Biochemist: The target is the Maribacter protein required for attachment to host cells.

Target sequence: MKKVGIWMDSKHAHIIRLAQEEETLETINSDIEFFNRTGTGGTRVKSGVTQDVTHERKYLEKEKAQFKNYFNSIAEAVVDCDELMIFGPADINEKFKKELSEHRKSLFGKLKAVEKADSMTENQTKAYVRNYFRHK

Starting minibinder: SEEEKEALKKKLTKRLAEIQDLSDKAFVEVRKAQGGPAPKEVRAEANKYADAYGAVLEAIRALN

Here is the predicted structure of the unmutated complex.
Amino acid sequence: MKKVGIWMDSKHAHIIRLAQEEETLETINSDIEFFNRTGTGGTRVKSGVTQDVTHERKYLEKEKAQFKNYFNSIAEAVVDCDELMIFGPADINEKFKKELSEHRKSLFGKLKAVEKADSMTENQTKAYVRNYFRHK
Amino acid sequence: SEEEKEALKKKLTKRLAEIQDLSDKAFVEVRKAQGGPAPKEVRAEANKYADAYGAVLEAIRALN
């Protein structure tokens, strides 16, 4: 039985795999770039608000694609799991959960828990996942 | 000597199992604070056992 826990935020996903007597950690890094809304994007463009709106939409569309690529990489890394749990900051967890529910229904059916958790060391991340699956 | 290494490896493996049990109990308390931060002392104890587990595991691997 393949049990998987994922600690994830917008930058890193730490995938802990428990398979009988083996425990592994794999890290997937995102390439997500967030649009800087406090920047001076408008000051470089004299043609006004229309160009600023177009520029912002282009960045937001790039950001959406980067999230989809990031989530696809994670989902492929755990597609063969029997049980899945996710922990970390709530906003990214909910976005990933939504992606699974809409586009990866089989994997979504294996999702047992989504838990809020702060960042932690690799050893602490492994211990968290061990405790989840050993605590019935 | 190889005999000394195997005896130490056996002792460390038993210790690893004990630390795992302590870590599991401590992390149950961390997970109970779902939706909010666990108390500082609860987090510190859980982190202590998680780090001890990692250190003992590394010591066992160094004997191979």

Structural biologist: All the structures and binding outcomes here are computed predictions, not measurements.

Biochemist: What happens if binder valine 28 goes to asparagine?

Structural biologist: Predicted affinity holds steady. Val28, on helix 1, rests against target His135. Asparagine keeps that contact and adds a hydrogen bond to target Asn131, but binder Phe27 and Asn47 each lose an interaction with target Gln124, perhaps cancelling the gain. The starting design remains the running best.

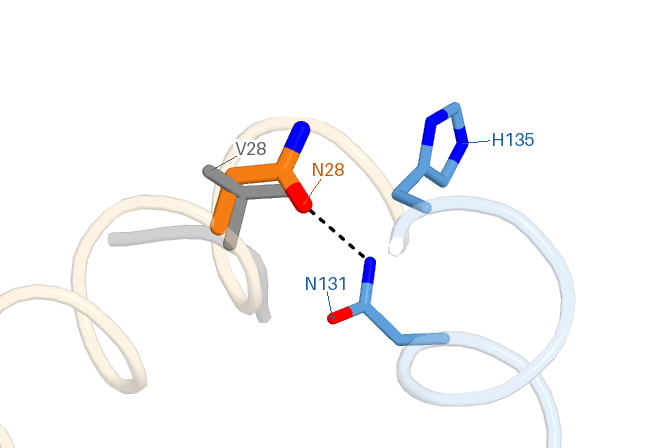
Valine 28 to asparagine near target Asn131 and His135, with the old side chain gray, the new one orange and target residues blue. In every panel, a dashed line is a polar contact in that particular model; the text goes by what most predictions agree on, which may be fewer bonds.

Biochemist: And glutamine 20 to arginine?

Structural biologist: Little change in affinity is expected, so the swap is dropped. On helix 1, Gln20 only grazes target Arg130 and Arg134. Arginine lies against Arg134, but bringing like charges together may offset the added contact.

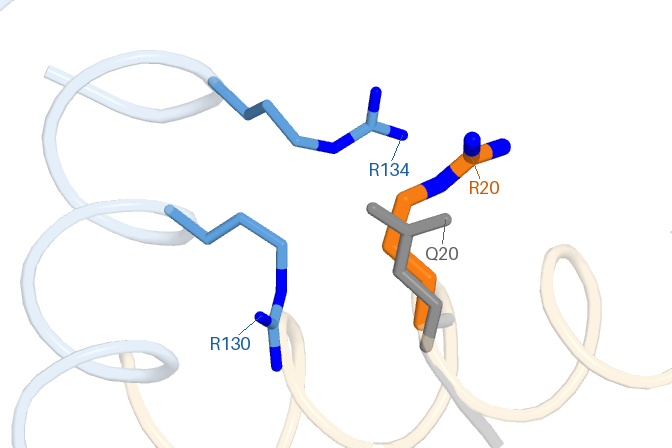
Glutamine 20 to arginine, beside target Arg130 and Arg134.

Biochemist: What about serine 23 to proline with tyrosine 53 to histidine?

Structural biologist: Predicted affinity falls sharply, and no reliable binding pose emerges. In the running best, Ser23 brushes target Ala127 and Arg130, while Tyr53 on helix 2 leans on that arginine. Proline could disrupt helix 1, and histidine offers a smaller ring, but their effects can't be separated.

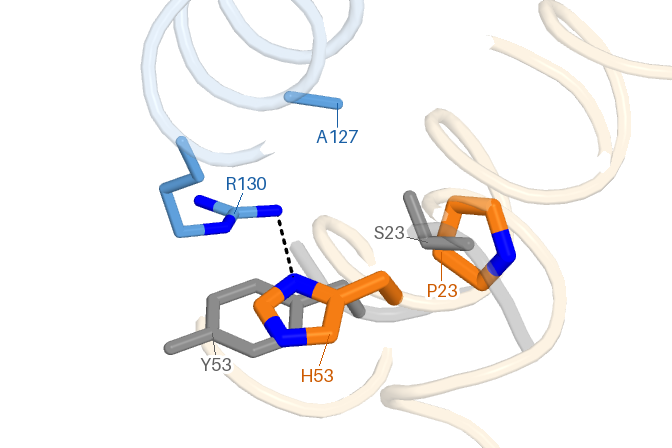
Tyrosine 53 to histidine and serine 23 to proline, with target Ala127 and Arg130.

Biochemist: Phenylalanine 27 to asparagine, together with alanine 50 to histidine?

Structural biologist: That pair is expected to reduce affinity greatly, leaving the binder's placement uncertain. Phe27 on helix 1 spans target Gln124, Ala127, Tyr128 and Asn131, and Ala50 on helix 2 sits against Gln124. Losing the broad aromatic surface, crowding the alanine's site, or both could be responsible.

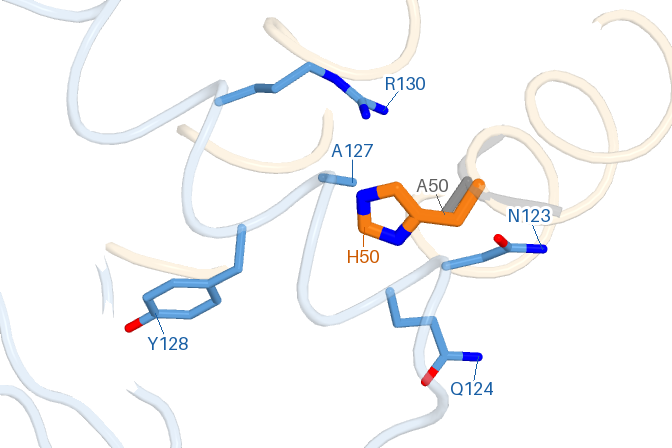
Alanine 50 to histidine, overlaid on the earlier pose, with target Asn123, Gln124, Ala127, Tyr128 and Arg130.

Biochemist: How about serine 1 to glutamine, aspartate 24 to glutamate and alanine 50 to leucine?

Structural biologist: Predicted affinity falls steeply, with no dependable pose. Ser1 has no stable target contact, whereas Asp24 on helix 1 forms a salt bridge with target Arg134. Glutamate keeps the charge but reaches farther, and leucine may be too bulky beside target Gln124. No single swap can be blamed.

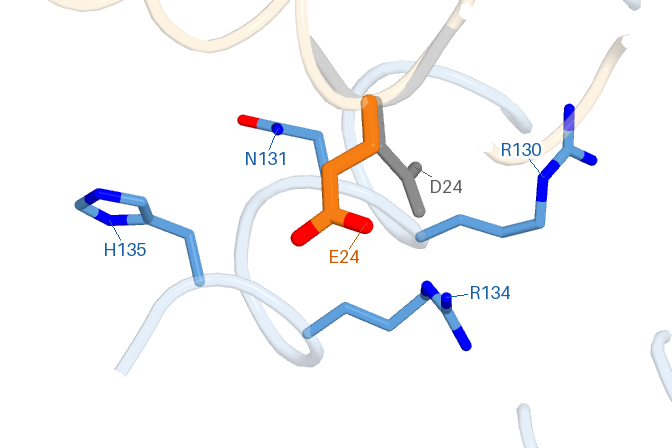
Aspartate 24 to glutamate, overlaid on the earlier pose, with target Arg130, Asn131, Arg134 and His135.

Biochemist: What does leucine 57 to methionine do?

Structural biologist: It leaves predicted affinity about level and isn't kept. Neither side chain engages the target steadily from this helix 2 position. Elsewhere, target His135 gains a hydrogen bond from binder Asp24 and loses touch with binder Val28.

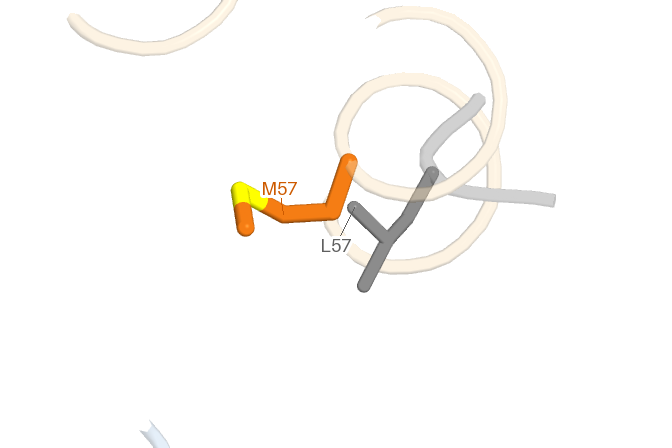
Leucine 57 to methionine, with no target residue near enough to draw.

Biochemist: And glutamine 34 to glycine?

Structural biologist: Predicted affinity rises. Gln34, in the loop between the helices, has no lasting target contact, and glycine merely skims target Lys116. However, neighbouring Gly35 now makes a backbone-to-backbone hydrogen bond with that lysine, and binder Asp24 and Asp51 gain hydrogen bonds to target His135 and Asn123, respectively. Glycine's flexibility probably lets the loop settle against the target. This mutant becomes the running best.

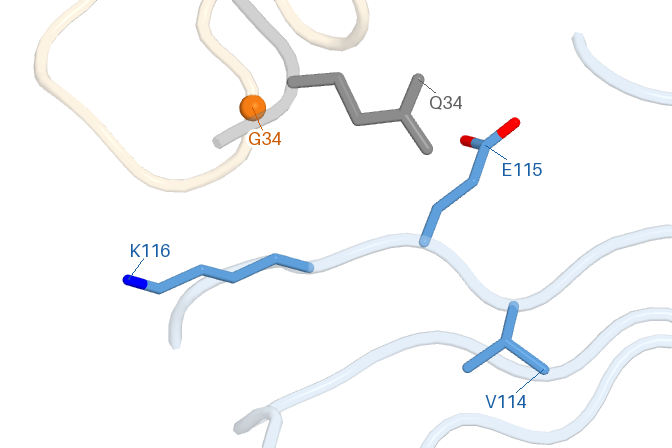
Glutamine 34 to glycine, near target Val114, Glu115 and Lys116.

Biochemist: What about proline 37 to serine plus asparagine 47 to glutamine?

Structural biologist: Together they are expected to enhance affinity, and both carry forward. Where Pro37 makes no steady contact, serine hydrogen-bonds from the loop to the backbone of target Lys116. On helix 2, the longer Gln47 preserves the hydrogen bond and packing with target Gln124.

The pose also shifts. Binder Gln20 gains hydrogen bonds to target Arg130 and Asn131, and binder Ser23 to Asn131. Meanwhile, binder Asp24 gives up its backbone bond to Asn131 and its packing against target Arg134, and binder Phe27 leaves Gln124. Either swap might drive the improvement.

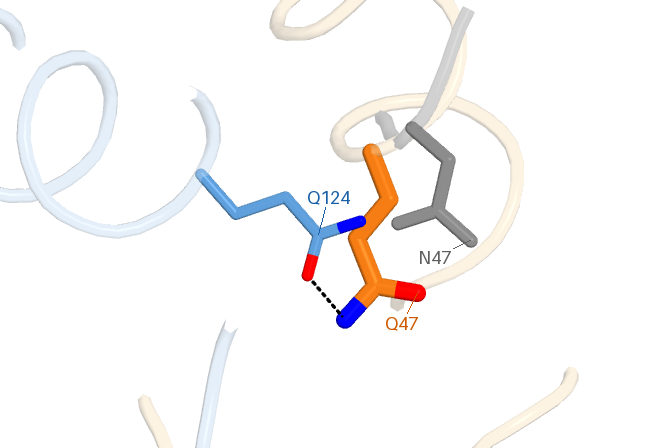
Asparagine 47 to glutamine, beside target Gln124.

Biochemist: Valine 28 to alanine?

Structural biologist: Predicted affinity hardly moves, so valine stays. In the shifted pose, neither residue contacts the target consistently. Target Asn131 trades its hydrogen bonds with binder Gln20 and Ser23 for a bond with binder Arg31.

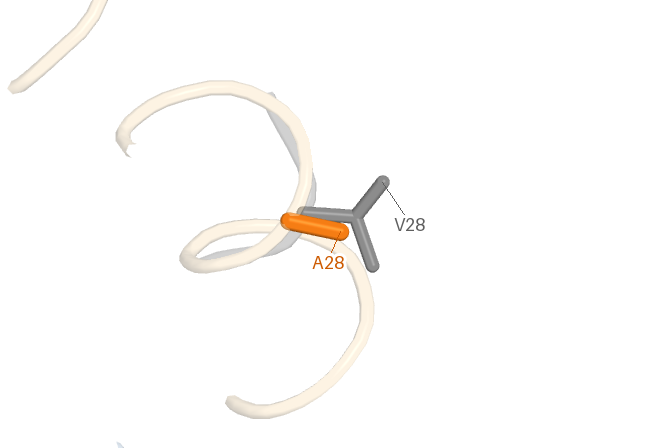
Valine 28 to alanine, with no target residue close enough to show.

Biochemist: How does lysine 11 to glutamate fare?

Structural biologist: Expected affinity is much the same, and the running best stands. This helix 1 position has no steady target partner with either charge, which probably explains the tolerance.

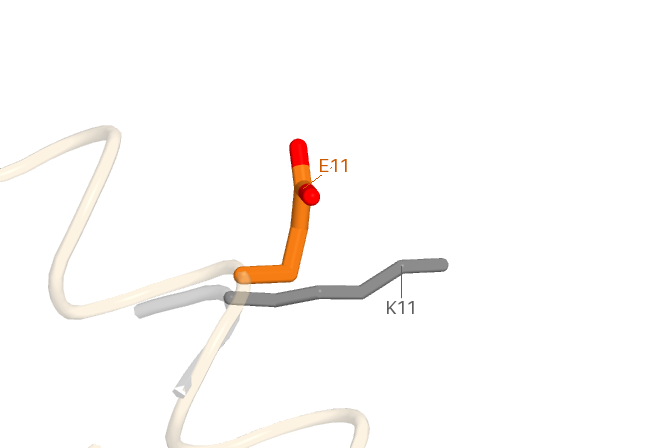
Lysine 11 to glutamate, with no target residue within drawing range.

Biochemist: And glutamine 20 to methionine with arginine 31 to leucine?

Structural biologist: For this mutant, predicted affinity falls. Methionine lies against target Arg130 and Arg134 but lacks glutamine's hydrogen bonds to Arg130 and Asn131. Farther along helix 1, leucine retains Arg31's contact with target His135, though binder Asp24 loses its own. The missing hydrogen bonds are a plausible cause, but the leucine may contribute.

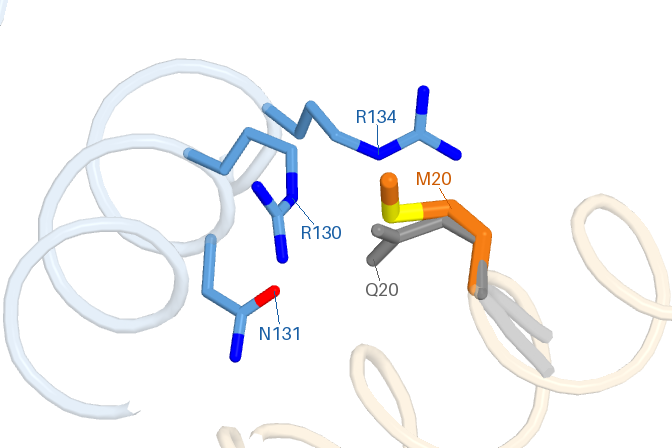
Glutamine 20 to methionine, with target Arg130, Asn131 and Arg134.

Biochemist: What about serine 23 to leucine?

Structural biologist: No real change in affinity is predicted, and serine is retained. Binder Ser23 and Gln20 both lose their hydrogen bonds to target Asn131, while leucine finds target Ala127. That nonpolar contact may compensate.

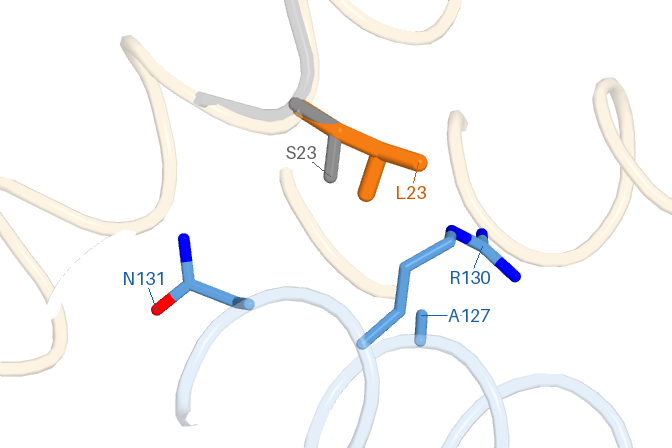
Serine 23 to leucine, near target Ala127, Arg130 and Asn131.

Biochemist: Glutamine 20 to tryptophan?

Structural biologist: This swap is expected to reduce affinity. The ring still meets target Arg134, but glutamine's hydrogen bonds to Arg130 and Asn131 disappear, as does binder Ser23's to Asn131. New contacts from binder Asp24 to Asn131 and binder Val28 to target His135 apparently don't make up for them. A polar amide seems better suited here.

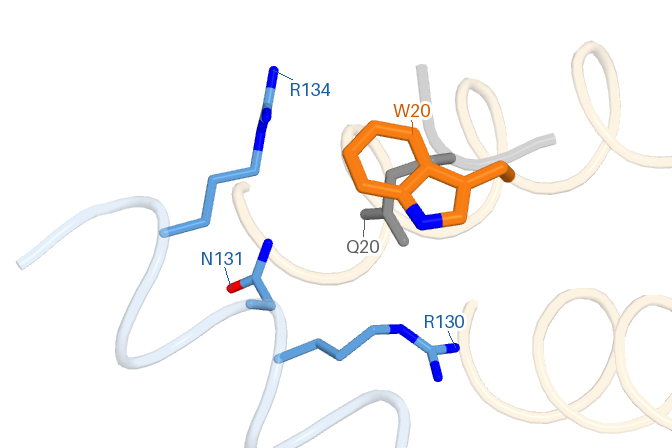
Glutamine 20 to tryptophan, with target Arg130, Asn131 and Arg134.

Biochemist: And tyrosine 53 to tryptophan?

Structural biologist: Predicted affinity falls a long way. Tyrosine lies against target Arg130, a common pairing of aromatic ring and arginine, while tryptophan finds no stable contact. Binder Gln20 also loses its hold on target Arg130, Asn131 and Arg134, although binder Val28 and Arg31 pick up target His135 and Tyr128. The larger ring probably fits poorly and unsettles this end of the interface.

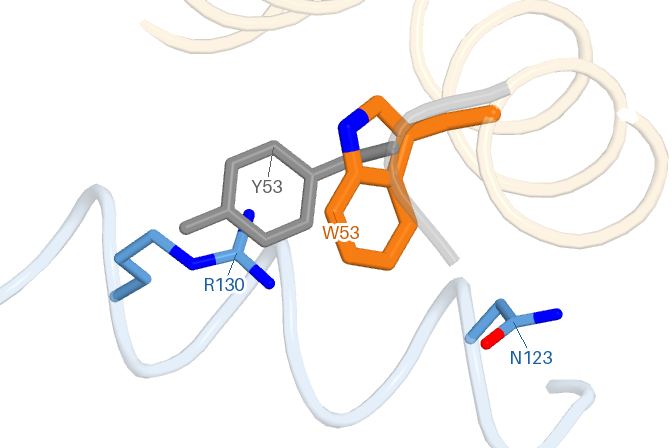
Tyrosine 53 to tryptophan, near target Asn123 and Arg130.

Biochemist: What of glutamate 6 to lysine, aspartate 24 to leucine and serine 37 to glutamine?

Structural biologist: Predicted affinity rises, making this the running best. Leu24 gives up the salt bridge with target Arg134 but nestles among Asn131, Arg134 and His135, suggesting that nonpolar packing can stand in for charge pairing. Gln37 exchanges serine's hydrogen bond for packing against target Lys116 and Ala117. Binder Ala50 moves from target Gln124 to Asn123, which also gains a hydrogen bond from binder Asp51. Position 6 on helix 1 has no steady contact either way, but no swap can be credited alone.

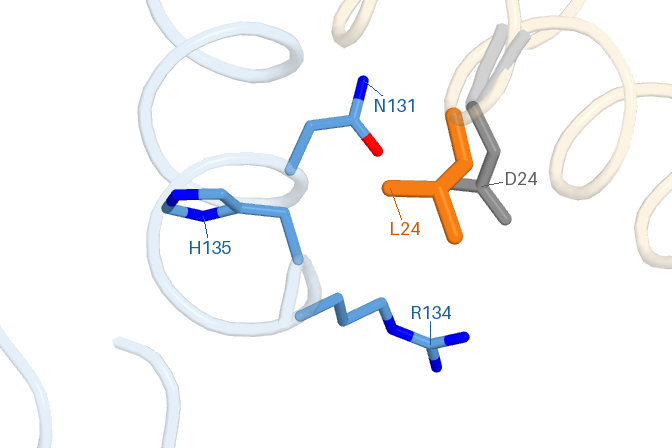
Aspartate 24 to leucine, with target Asn131, Arg134 and His135.

Biochemist: Phenylalanine 27 to valine with glutamine 37 to methionine?

Structural biologist: These are expected to reduce affinity severely, and the mutant has no trustworthy pose. In the running best, Phe27 touches target Tyr128, Asn131, Tyr132 and His135, a surface valine is probably too small to cover. Replacing Gln37 beside target Lys116 and Ala117 could also matter.

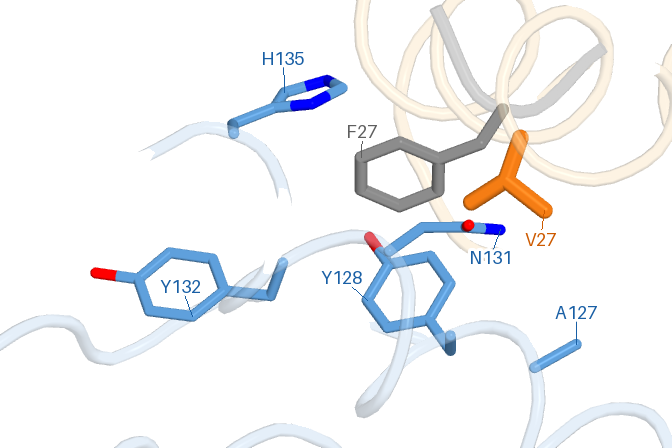
Phenylalanine 27 to valine, with target Ala127, Tyr128, Asn131, Tyr132 and His135.

Biochemist: What does glutamine 37 to tryptophan do?

Structural biologist: Predicted affinity falls sharply. Tryptophan keeps the contacts with target Lys116 and Ala117 and adds Asp118, while binder Ser23 gains a backbone hydrogen bond to target Asn131. The contacts don't explain this loss.

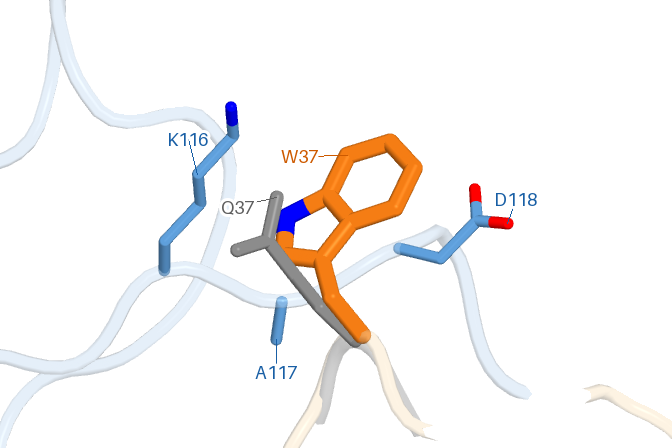
Glutamine 37 to tryptophan, beside target Lys116, Ala117 and Asp118.

Biochemist: And glycine 35 to leucine?

Structural biologist: That is expected to reduce affinity. Gly35 lightly touches target Tyr128, whereas leucine presses against both Tyr128 and Ala117. But binder Gly36 loses its backbone hydrogen bonds to target Asp118 and Tyr128, and binder Gln37 parts from target Lys116. The added bulk likely keeps the loop's backbone from lying close.

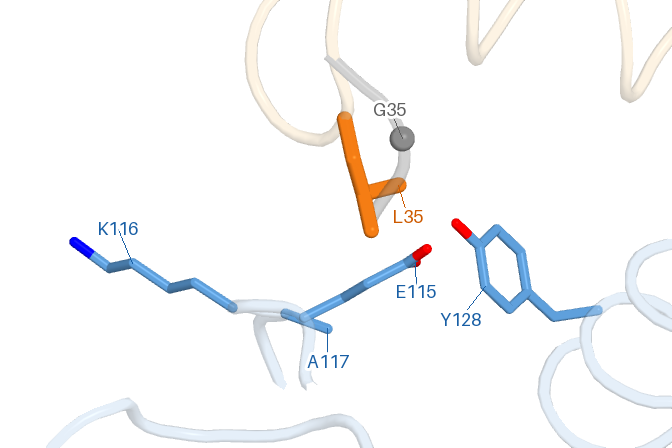
Glycine 35 to leucine, near target Glu115, Lys116, Ala117 and Tyr128.

Biochemist: How about serine 23 to glutamate, glutamine 37 to lysine and alanine 50 to serine?

Structural biologist: There is a large fall in predicted affinity. It comes despite new salt bridges from Glu23 to target Arg130 and from Lys37 to target Asp118, and with Ser50 still against target Asn123. Binder Phe27 slips from target Tyr132 and His135 toward Ala127, and binder Gln20 loses its bond to target Asn131. Those losses may outweigh the charge pairs, though which swap causes them is unclear.

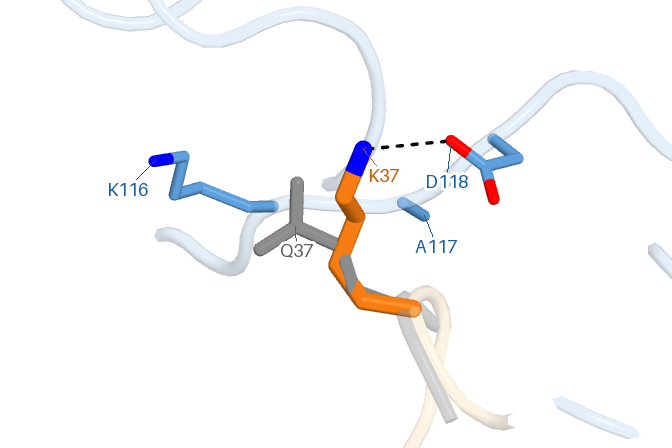
Glutamine 37 to lysine, with target Lys116, Ala117 and Asp118.

Biochemist: Which design comes out best overall?

Structural biologist: The one combining glutamate 6 to lysine, aspartate 24 to leucine, glutamine 34 to glycine, proline 37 to glutamine (by way of serine) and asparagine 47 to glutamine. Its predicted affinity is far above the starting design's, and its interface is modelled with confidence.

Its sequence: SEEEKKALKKKLTKRLAEIQDLSLKAFVEVRKAGGGQAPKEVRAEAQKYADAYGAVLEAIRALN

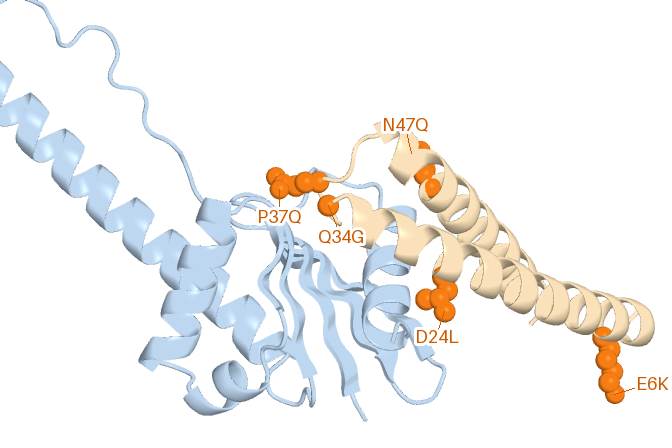
The whole final complex, with the target pale blue, the binder pale orange and side chains that differ from the start as orange spheres.

Biochemist: So what does this target want from a binder?

Structural biologist: On helix 1, the predictions favor a hydrophobic centre: aromatic Phe27 against target Tyr128, Asn131, Tyr132 and His135, with Leu24 alongside. Polar residues flank it. Gln20 hydrogen-bonds to target Arg130 and Asn131, and Arg31 pairs with target Glu115, while position 23 accepts serine or leucine.

On helix 2, they favor Tyr53 against target Arg130, an amide at position 47 for target Gln124, and small Ala50 with hydrogen-bonding Asp51 at target Asn123. Binder Arg43 adds a salt bridge to target Asp118, and binder Arg61 bonds to the backbone of target Glu23. In the loop, they favor glycines at 34 to 36, which appear to let the backbone reach target Asp118 and Tyr128, followed by a modest polar residue such as Gln37.

The predictions argue against tryptophan at binder positions 20, 37 or 53 and leucine at 35. Shrinking Phe27, enlarging Ala50 and putting proline in helix 1 also look risky, though those swaps only appear in combination. Extra packing or salt bridges seem to offer little when they displace the aromatic contacts or the loop's backbone hydrogen bonds.